The target is the bacillithiol system protein YtxJ from Bacillaceae.

Target sequence: MKKIDTVQEFEQLSETNPRFFFMKHSLTCPVSSNAFTEYQAFLNKHEEEDGYYLAVQESRELSQHIAEKYGIRHESPQAFLFIEGKPGWTASHWKITESELDKL

Starting minibinder sequence: NHLSRKEQQELLISYYSETLQDALIAFRDARGDPELEERYRRMIRYMMRHYIKAFYKKFGSLSPAFIRMIEKYHNLIQ

Predicted complex (target, then binder):
């Protein structure tokens, strides 16, 4: 799983990768730590899937950019599946589970 | 650098406060959606319970500054 820090990195990713998972992770939030563990477990089982994340405390500009660009309320933790540069699926908080990710 | 016990406490309170503040903003933004508002209230309470346990485990007591932080956020989500 790869960390994305900047708007420019994210936009390049979105323009060049037709399908990827992305997570907004909060470093000191226990809900986010649980979700991050589920996300990592999913990606470990599905090596064909591309997974990325930001740390909200370290990348607030990118976090805000995603909410503004796609009109999706910022939440943390929050996970997305991007398909052709658009968020096709999103979930937040306790809904970010390996079992939900497996359905995608 | 080695941090003193007081400095370690202040740093952890700062991290917890930043995280709670982010959640509080989301709680306030959920006004008008009672189900979402209650979800954030429950999440913030869970975070506070977790922070109480973690702080006590690390330091053996709850400092006055930590207690003030908890009281602040408890009051703000009523």
């Amino acid at each position: 799983m790869k960390k994305i820090d900047t708007v420019q990195e994210f936009e390049q990713l979105s323009e060049t990768n037709p399908r990827f998972f992305f997570m907004k992770h909060s470093l000191t939030c226990p809900v986010s730590s649980n979700a991050f563990t589920e996300y990592q477990a999913f990606l470990n089982k599905h090596e064909e899937e591309d997974g990325y994340y930001l740390a909200v405390q370290e990348s607030r500009e990118l976090s805000q950019h995603i909410a503004e660009k796609y009109g999706i309320r910022h939440e943390s933790p929050q996970a997305f599946l991007f398909i052709e540069g658009k968020p096709g699926w999103t979930a937040s908080h306790w809904k970010i589970t390996e079992s939900e990710l497996d359905k995608l | 650098n080695h941090l003193s016990r007081k400095e370690q406490q202040e740093l952890l309170i700062s991290y917890y406060s930043e995280t709670l503040q982010d959640a509080l903003i989301a709680f306030r933004d959920a006004r008008g959606d009672p189900e979402l508002e209650e979800r954030y209230r429950r999440m913030i309470r869970y975070m506070m319970r977790h922070y109480i346990k973690a702080f006590y485990k690390k330091f053996g007591s709850l400092s006055p500054a930590f207690i003030r932080m908890i009281e602040k956020y408890h009051n703000l989500i009523q």

All structures and binding effects described here are computed predictions, not laboratory measurements.

## Round 1: Arg39Tyr and Tyr46Leu

In the binder's second helix, Arg39Tyr replaces a salt bridge partner of target Glu75, and Tyr46Leu replaces a ring lying against target Pro30, Val31 and Trp94. If both are introduced, the predicted verdict for binding is severe impairment. The variant cannot be placed reliably on the target, perhaps because it loses both a charge pair and a broad packing surface. The starting design remains the parent sequence.

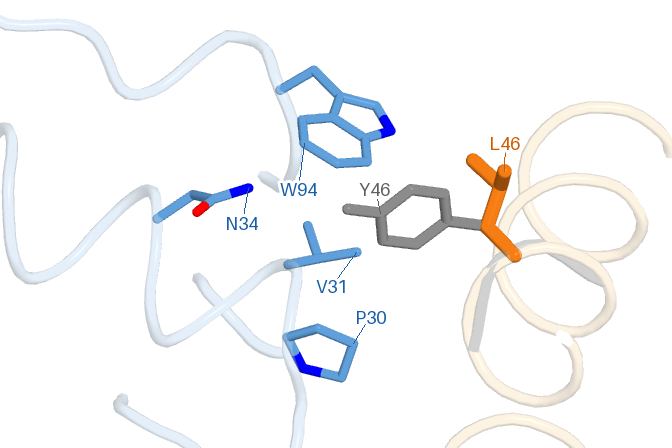
Tyr46Leu near target Pro30, Val31 and Trp94, with the old side chain gray, the new one orange and target residues blue. Dashes in these pictures mark polar contacts in a single prediction; some don't hold up in repeat predictions, and the text doesn't count them.

## Round 2: Arg39Lys and Tyr40Phe

Arg39Lys alters the same salt bridge, while Tyr40Phe changes a residue that hydrogen-bonds to target Glu75 and rests on target His93. For this variant, predicted affinity falls steeply. No dependable binding mode emerges, suggesting that keeping a positive charge and an aromatic ring is not enough.

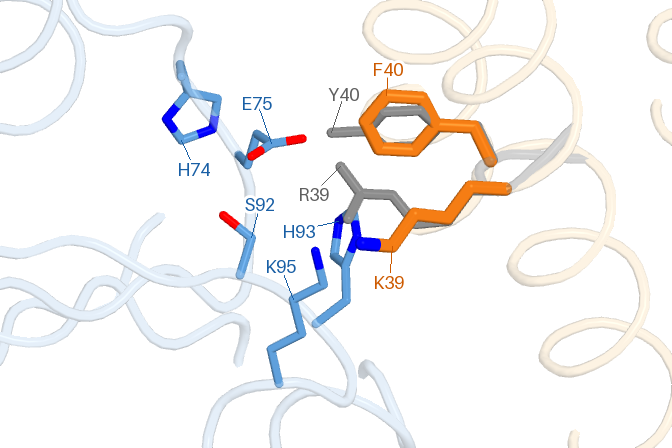
Tyr40Phe and Arg39Lys near target Glu75 and His93.

## Round 3: Leu36Ala and Tyr40His

Leu36Ala trims a side chain that grazes target Arg73 and Glu75, and Tyr40His changes the ring beside target Glu75 and His93. After these swaps, modelled affinity is much lower. The binder's placement becomes uncertain; the shorter histidine may fail to reach tyrosine's partners.

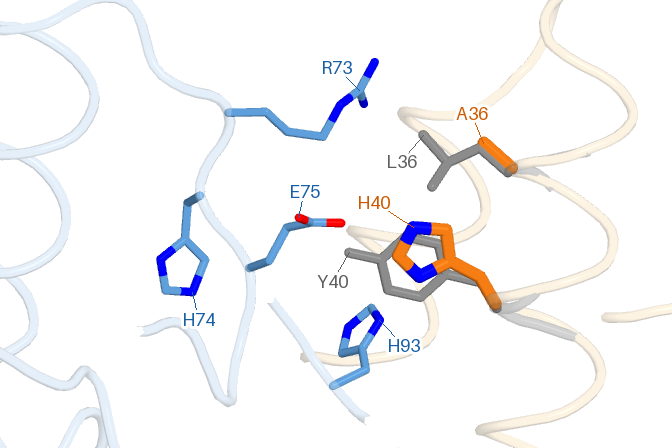
Tyr40His and Leu36Ala near target Arg73, Glu75 and His93.

## Round 4: Tyr15Asn and Tyr56Leu

Tyr15Asn replaces a first-helix ring resting on target Thr28, while Tyr56Leu changes a residue with no lasting target contact. With both, the binder is predicted to bind far more tightly, and this variant becomes the parent sequence.

Asn15 hydrogen-bonds to target Arg60, and the binder shifts. Its Tyr16 now meets target Thr28, while its Ile25 and Asp29 engage target Arg73 through packing and a salt bridge. Binder Thr19, Asp22 and Tyr40 give up their polar links to target Thr28, Arg60 and Glu75, respectively. The smaller residue at position 15 plausibly permits a better fit, though neither swap is tested alone.

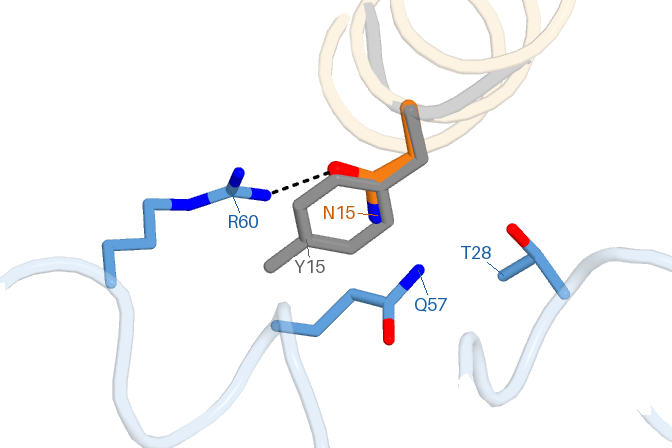
Tyr15Asn near target Thr28, Gln57 and Arg60.

## Round 5: Ile25Leu and Arg39Tyr

Ile25Leu moves a branch in the side chain touching target Arg73, and Arg39Tyr replaces a residue now lying against target Trp94. Our model estimates that the pair greatly diminishes binding. It yields no trustworthy complex, so the contacts cannot explain the loss.

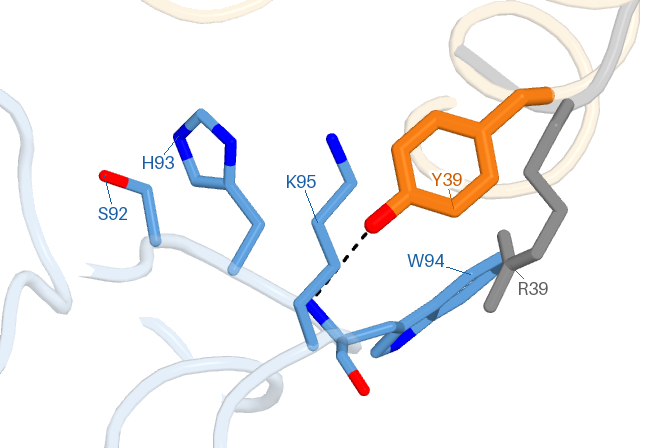
Arg39Tyr near target His93, Trp94 and Lys95.

## Round 6: Ile25Val and Ala26Gly

Ile25Val shortens the residue against target Arg73, and Ala26Gly removes a methyl group brushing target Glu75 and His93. If both are introduced, the expected result is strongly impaired binding. Val25 loses its contact, Gly26 only skims target Arg73, and binder Asn15 releases target Arg60, although some earlier hydrogen bonds return. Reduced packing and glycine's tendency to loosen helices may both contribute.

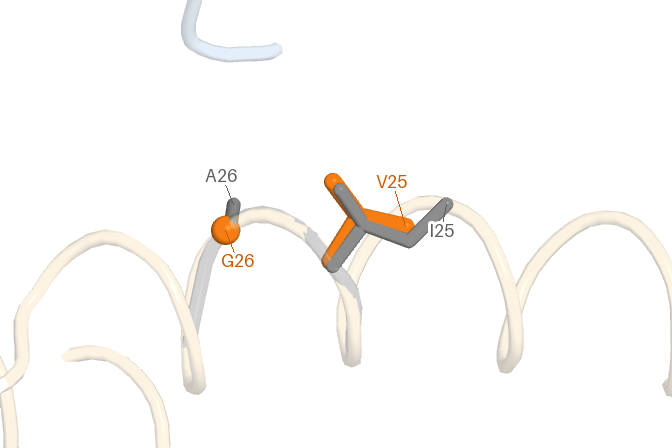
Ala26Gly and Ile25Val, with no target residue close enough to be drawn.

## Round 7: Leu12Phe and Tyr40Lys

Leu12Phe enlarges a residue just within reach of target Thr28, and Tyr40Lys replaces the ring against target His93 and Trp94. For this variant, computed affinity drops sharply. No clear arrangement is found, possibly because flexible, charged lysine substitutes poorly for a flat ring between aromatic partners.

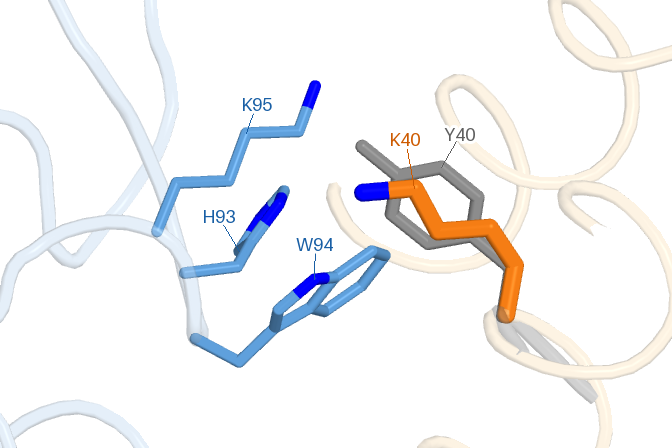
Tyr40Lys near target His93, Trp94 and Lys95.

## Round 8: Thr19Asp and Asp29Ala

Thr19Asp changes a residue that only brushes target Ser26, Thr28 and Cys29, while Asp29Ala removes a salt bridge to target Arg73. After these swaps, predicted affinity is much higher, and both enter the parent sequence.

Asp19 hydrogen-bonds to target Ser26, Thr28 and the backbone of Cys29, against which it also packs. Ala29 hardly reaches target Arg73. Elsewhere, binder Asn15 gains contact with target Gln57, and binder Tyr40 hydrogen-bonds to target His93. A carboxylate can accept hydrogen bonds from hydroxyls and backbone amides together, so anchoring this target loop probably outweighs the lost salt bridge.

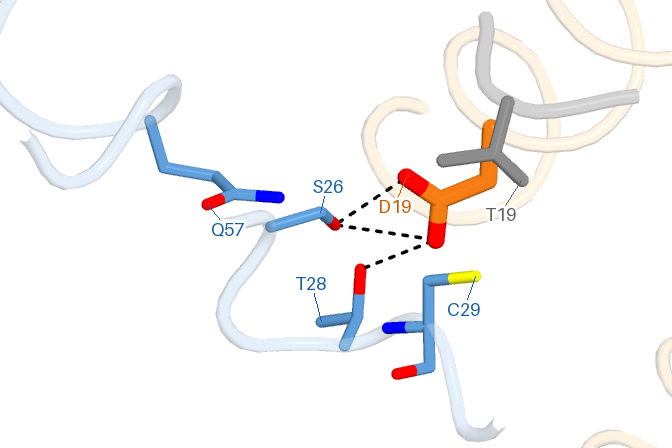
Thr19Asp near target Ser26, Thr28 and Cys29.

## Round 9: Asn15Tyr and Asp19Thr

Asn15Tyr and Asp19Thr restore the starting residues where the binder holds target Thr28, Gln57 and Arg60 and the target's Ser26–Cys29 loop. With them, the binder appears in the model to bind far less tightly. It finds no settled position, implying that the retained Ala29 and Leu56 cannot deliver the earlier gains by themselves.

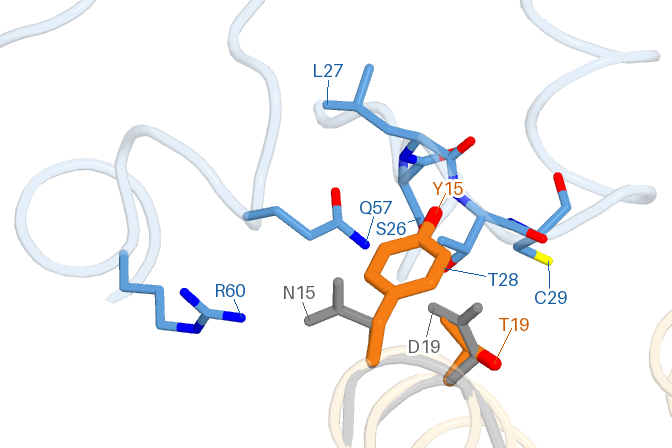
Asn15Tyr and Asp19Thr near target Ser26, Thr28, Cys29 and Arg60.

## Round 10: Arg39Asn and Tyr40Pro

Arg39Asn and Tyr40Pro replace residues resting on target Trp94, with Tyr40 also bonded to target His93. Our model estimates that they weaken binding greatly. Neither new residue keeps a stable contact, and binder Leu36 and Met43 also leave target Trp94. Proline likely distorts the helix as well as removing the ring.

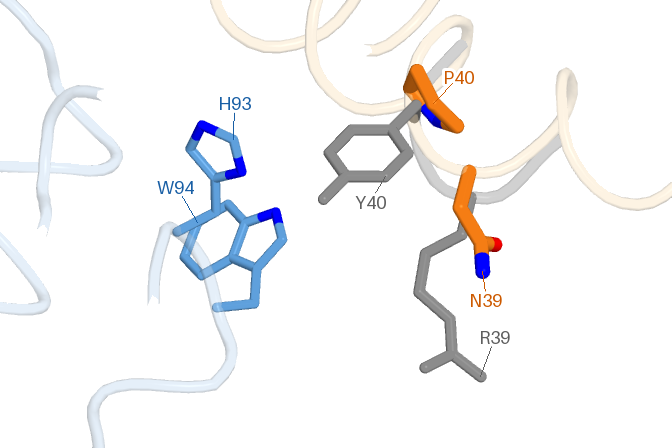
Tyr40Pro and Arg39Asn near target His93 and Trp94.

## Round 11: Asn15Tyr and Asp19Val

Asn15Tyr replaces the amide bonded to target Arg60, and Asp19Val replaces the carboxylate holding the target's Ser26–Cys29 loop. If both are introduced, the computed verdict is a major impairment. The complex is poorly defined. Valine's side chain cannot accept hydrogen bonds, and tyrosine may crowd the neighbouring site.

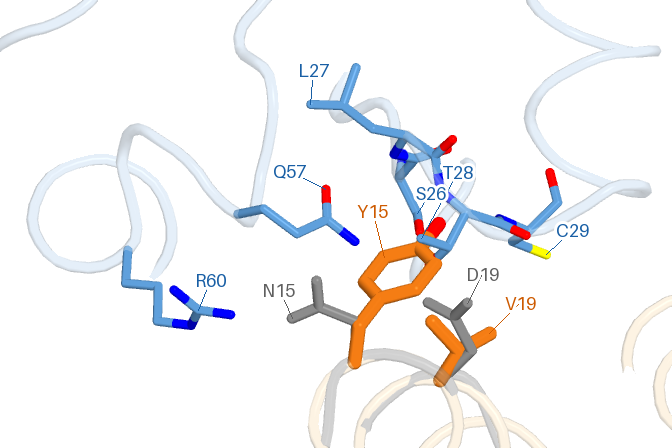
Asn15Tyr and Asp19Val near target Ser26, Thr28, Gln57 and Arg60.

## Round 12: Asp22Tyr and Tyr51Gln

Asp22Tyr changes a hydrogen-bond partner of target His74, and Tyr51Gln changes a ring against target Cys29 and Pro30. For this variant, predicted affinity falls far below that of the parent sequence. No reliable docking results, perhaps because separate polar and packing contacts are disturbed at once.

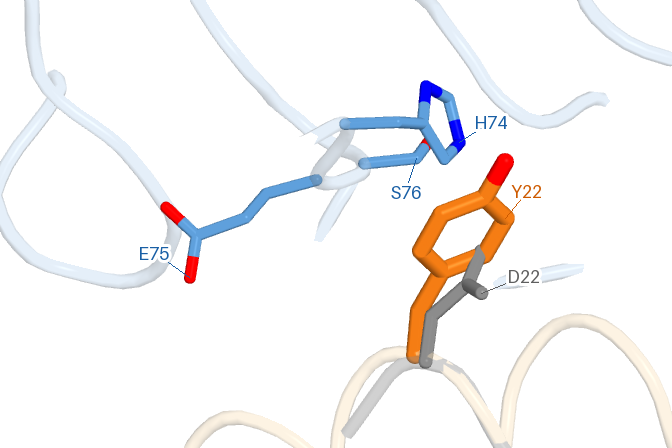
Asp22Tyr near target His74, Glu75 and Ser76.

## Round 13: Asp22Glu and Ala26Leu

Asp22Glu lengthens the acid bonded to target His74, and Ala26Leu enlarges a residue grazing target Arg73, Glu75 and His93. After these swaps, expected affinity is much lower. Glu22 bonds to target His74 and Ser76, and Leu26 meets target Glu75. However, binder Asn15 and Tyr40 lose their hydrogen bonds, and binder Ile25 leaves target Arg73. The added bulk seems to gain local contacts at the expense of the wider fit.

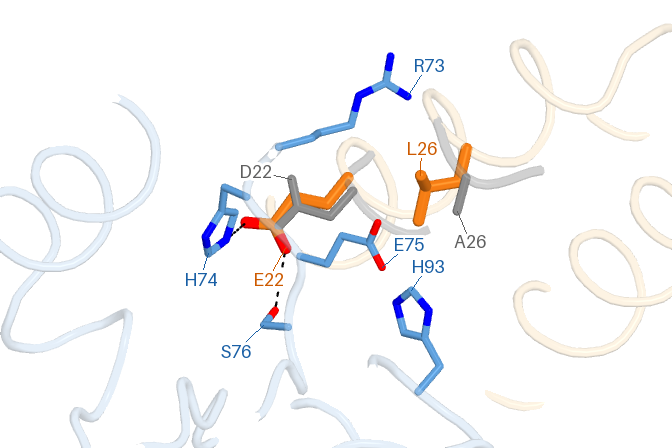
Asp22Glu and Ala26Leu near target His74, Glu75 and Ser76.

## Round 14: Asp19Ser and Tyr51Met

Asp19Ser shortens the residue bonded to the target's Ser26–Cys29 loop, and Tyr51Met replaces the ring on target Cys29 and Pro30. With both, the binder is predicted to hold far less tightly. Ser19 merely skims the loop, and Met51 only grazes target Thr28. Serine probably lacks aspartate's reach and charge, and methionine the ring's flat surface.

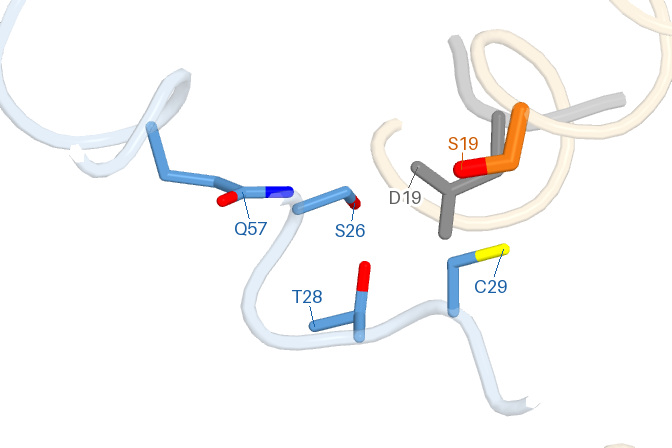
Asp19Ser near target Ser26, Thr28 and Cys29.

## Round 15: Ile25Gln and Arg39Phe

Ile25Gln and Arg39Phe change the residues lying against target Arg73 and Trp94, respectively. Our model estimates that they diminish binding. Phe39 keeps its partner, but Gln25 scarcely reaches target Arg73, and binder Tyr40 loses its bond to target His93. The retained packing may explain why this loss is milder than the earlier ones.

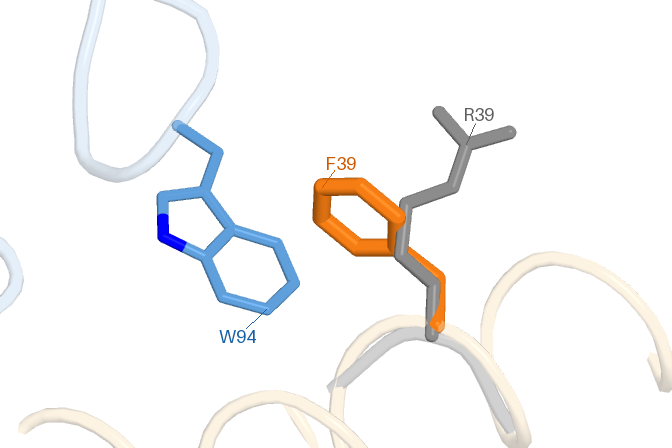
Arg39Phe beside target Trp94.

## Round 16: Glu18Ala and Tyr40Ser

Glu18Ala removes a salt bridge to target Arg60, and Tyr40Ser removes the ring against target His93 and Trp94. If both are introduced, binding is predicted to suffer greatly. Ala18 hardly contacts target Arg60, Ser40 has no steady partner, and binder Leu36 and Arg39 leave target Trp94. Both replacements seem too short to span the interface.

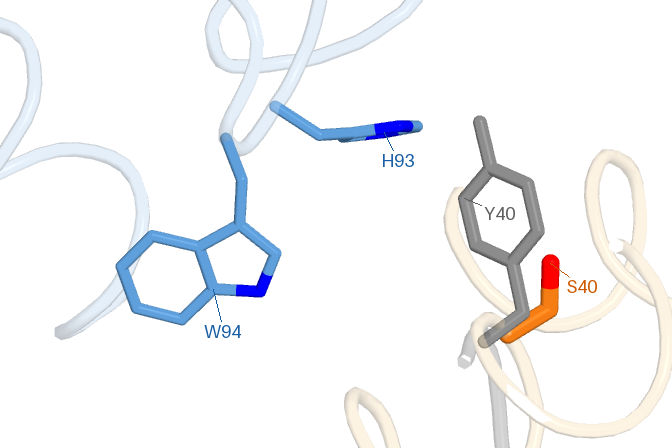
Tyr40Ser near target His93 and Trp94.

## Round 17: Asp22Glu and His50Asn

Asp22Glu extends the partner of target His74, while His50Asn replaces a ring on target Pro30. For this variant, modelled affinity falls sharply. Glu22 now only brushes target His74, Ser76 and His93, and Asn50 makes no lasting contact. Side-chain length may matter at position 22, though the lost ring could also be responsible.

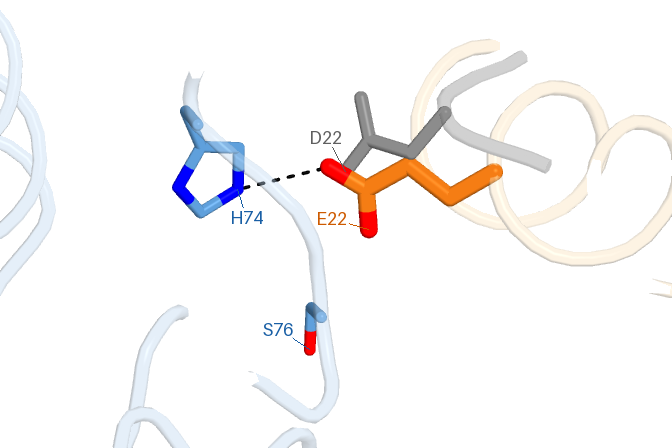
Asp22Glu near target His74 and Ser76.

## Round 18: Tyr46Arg and Tyr51Phe

Tyr46Arg replaces a residue that covers target Pro30 and Val31 and hydrogen-bonds to target Asn34. Tyr51Phe takes the hydroxyl from the ring on target Cys29 and Pro30. After both, predicted affinity is lower. Arg46 only grazes target Val31 and Asn34, while Phe51 retains target Pro30. Charged arginine probably suits this largely nonpolar patch poorly.

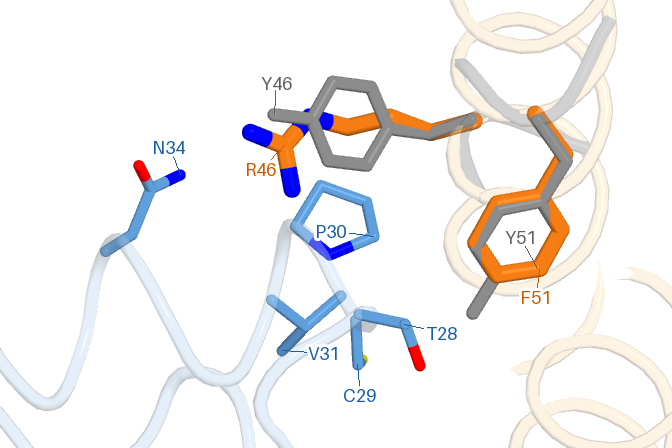
Tyr51Phe and Tyr46Arg near target Cys29, Pro30, Val31 and Asn34.

## The resulting design

The best design comes from round 8. It carries Tyr15Asn, Thr19Asp, Asp29Ala and Tyr56Leu, and is predicted to bind far better than the starting design.

Final sequence: NHLSRKEQQELLISNYSEDLQDALIAFRAARGDPELEERYRRMIRYMMRHYIKAFLKKFGSLSPAFIRMIEKYHNLIQ

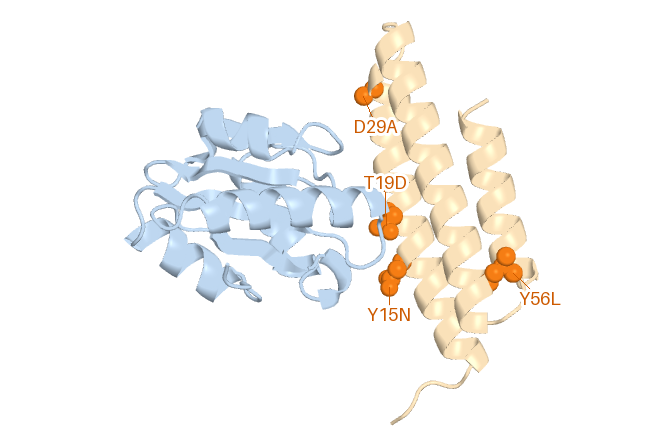
The final complex, with the target pale blue, the binder pale orange and side chains that differ from the start as orange spheres.

On the binder's first helix, the predictions favor compact polar residues: Asn15 for target Gln57 and Arg60, Asp19 for the target's Ser26–Cys29 loop, and Asp22 for target His74. Binder Glu18 adds a salt bridge to target Arg60, while binder Tyr16 and Ile25 pack against target Thr28 and Arg73.

On the second helix, they favor broad packing surfaces. Binder Tyr40 offers a ring and a hydroxyl to the target's His93–Trp94 patch, supported by binder Leu36, Arg39 and Met43. Binder Tyr46, Met47, His50 and Tyr51 cover the region around target Pro30 and Val31.

Because the swaps come in pairs, each positional preference is an inference. Together, the predictions argue against bulky residues at binder positions 15 and 22, losing the carboxylate at 19, replacing Ile25 or the second helix's interface rings, and placing glycine or proline within the contacting helices.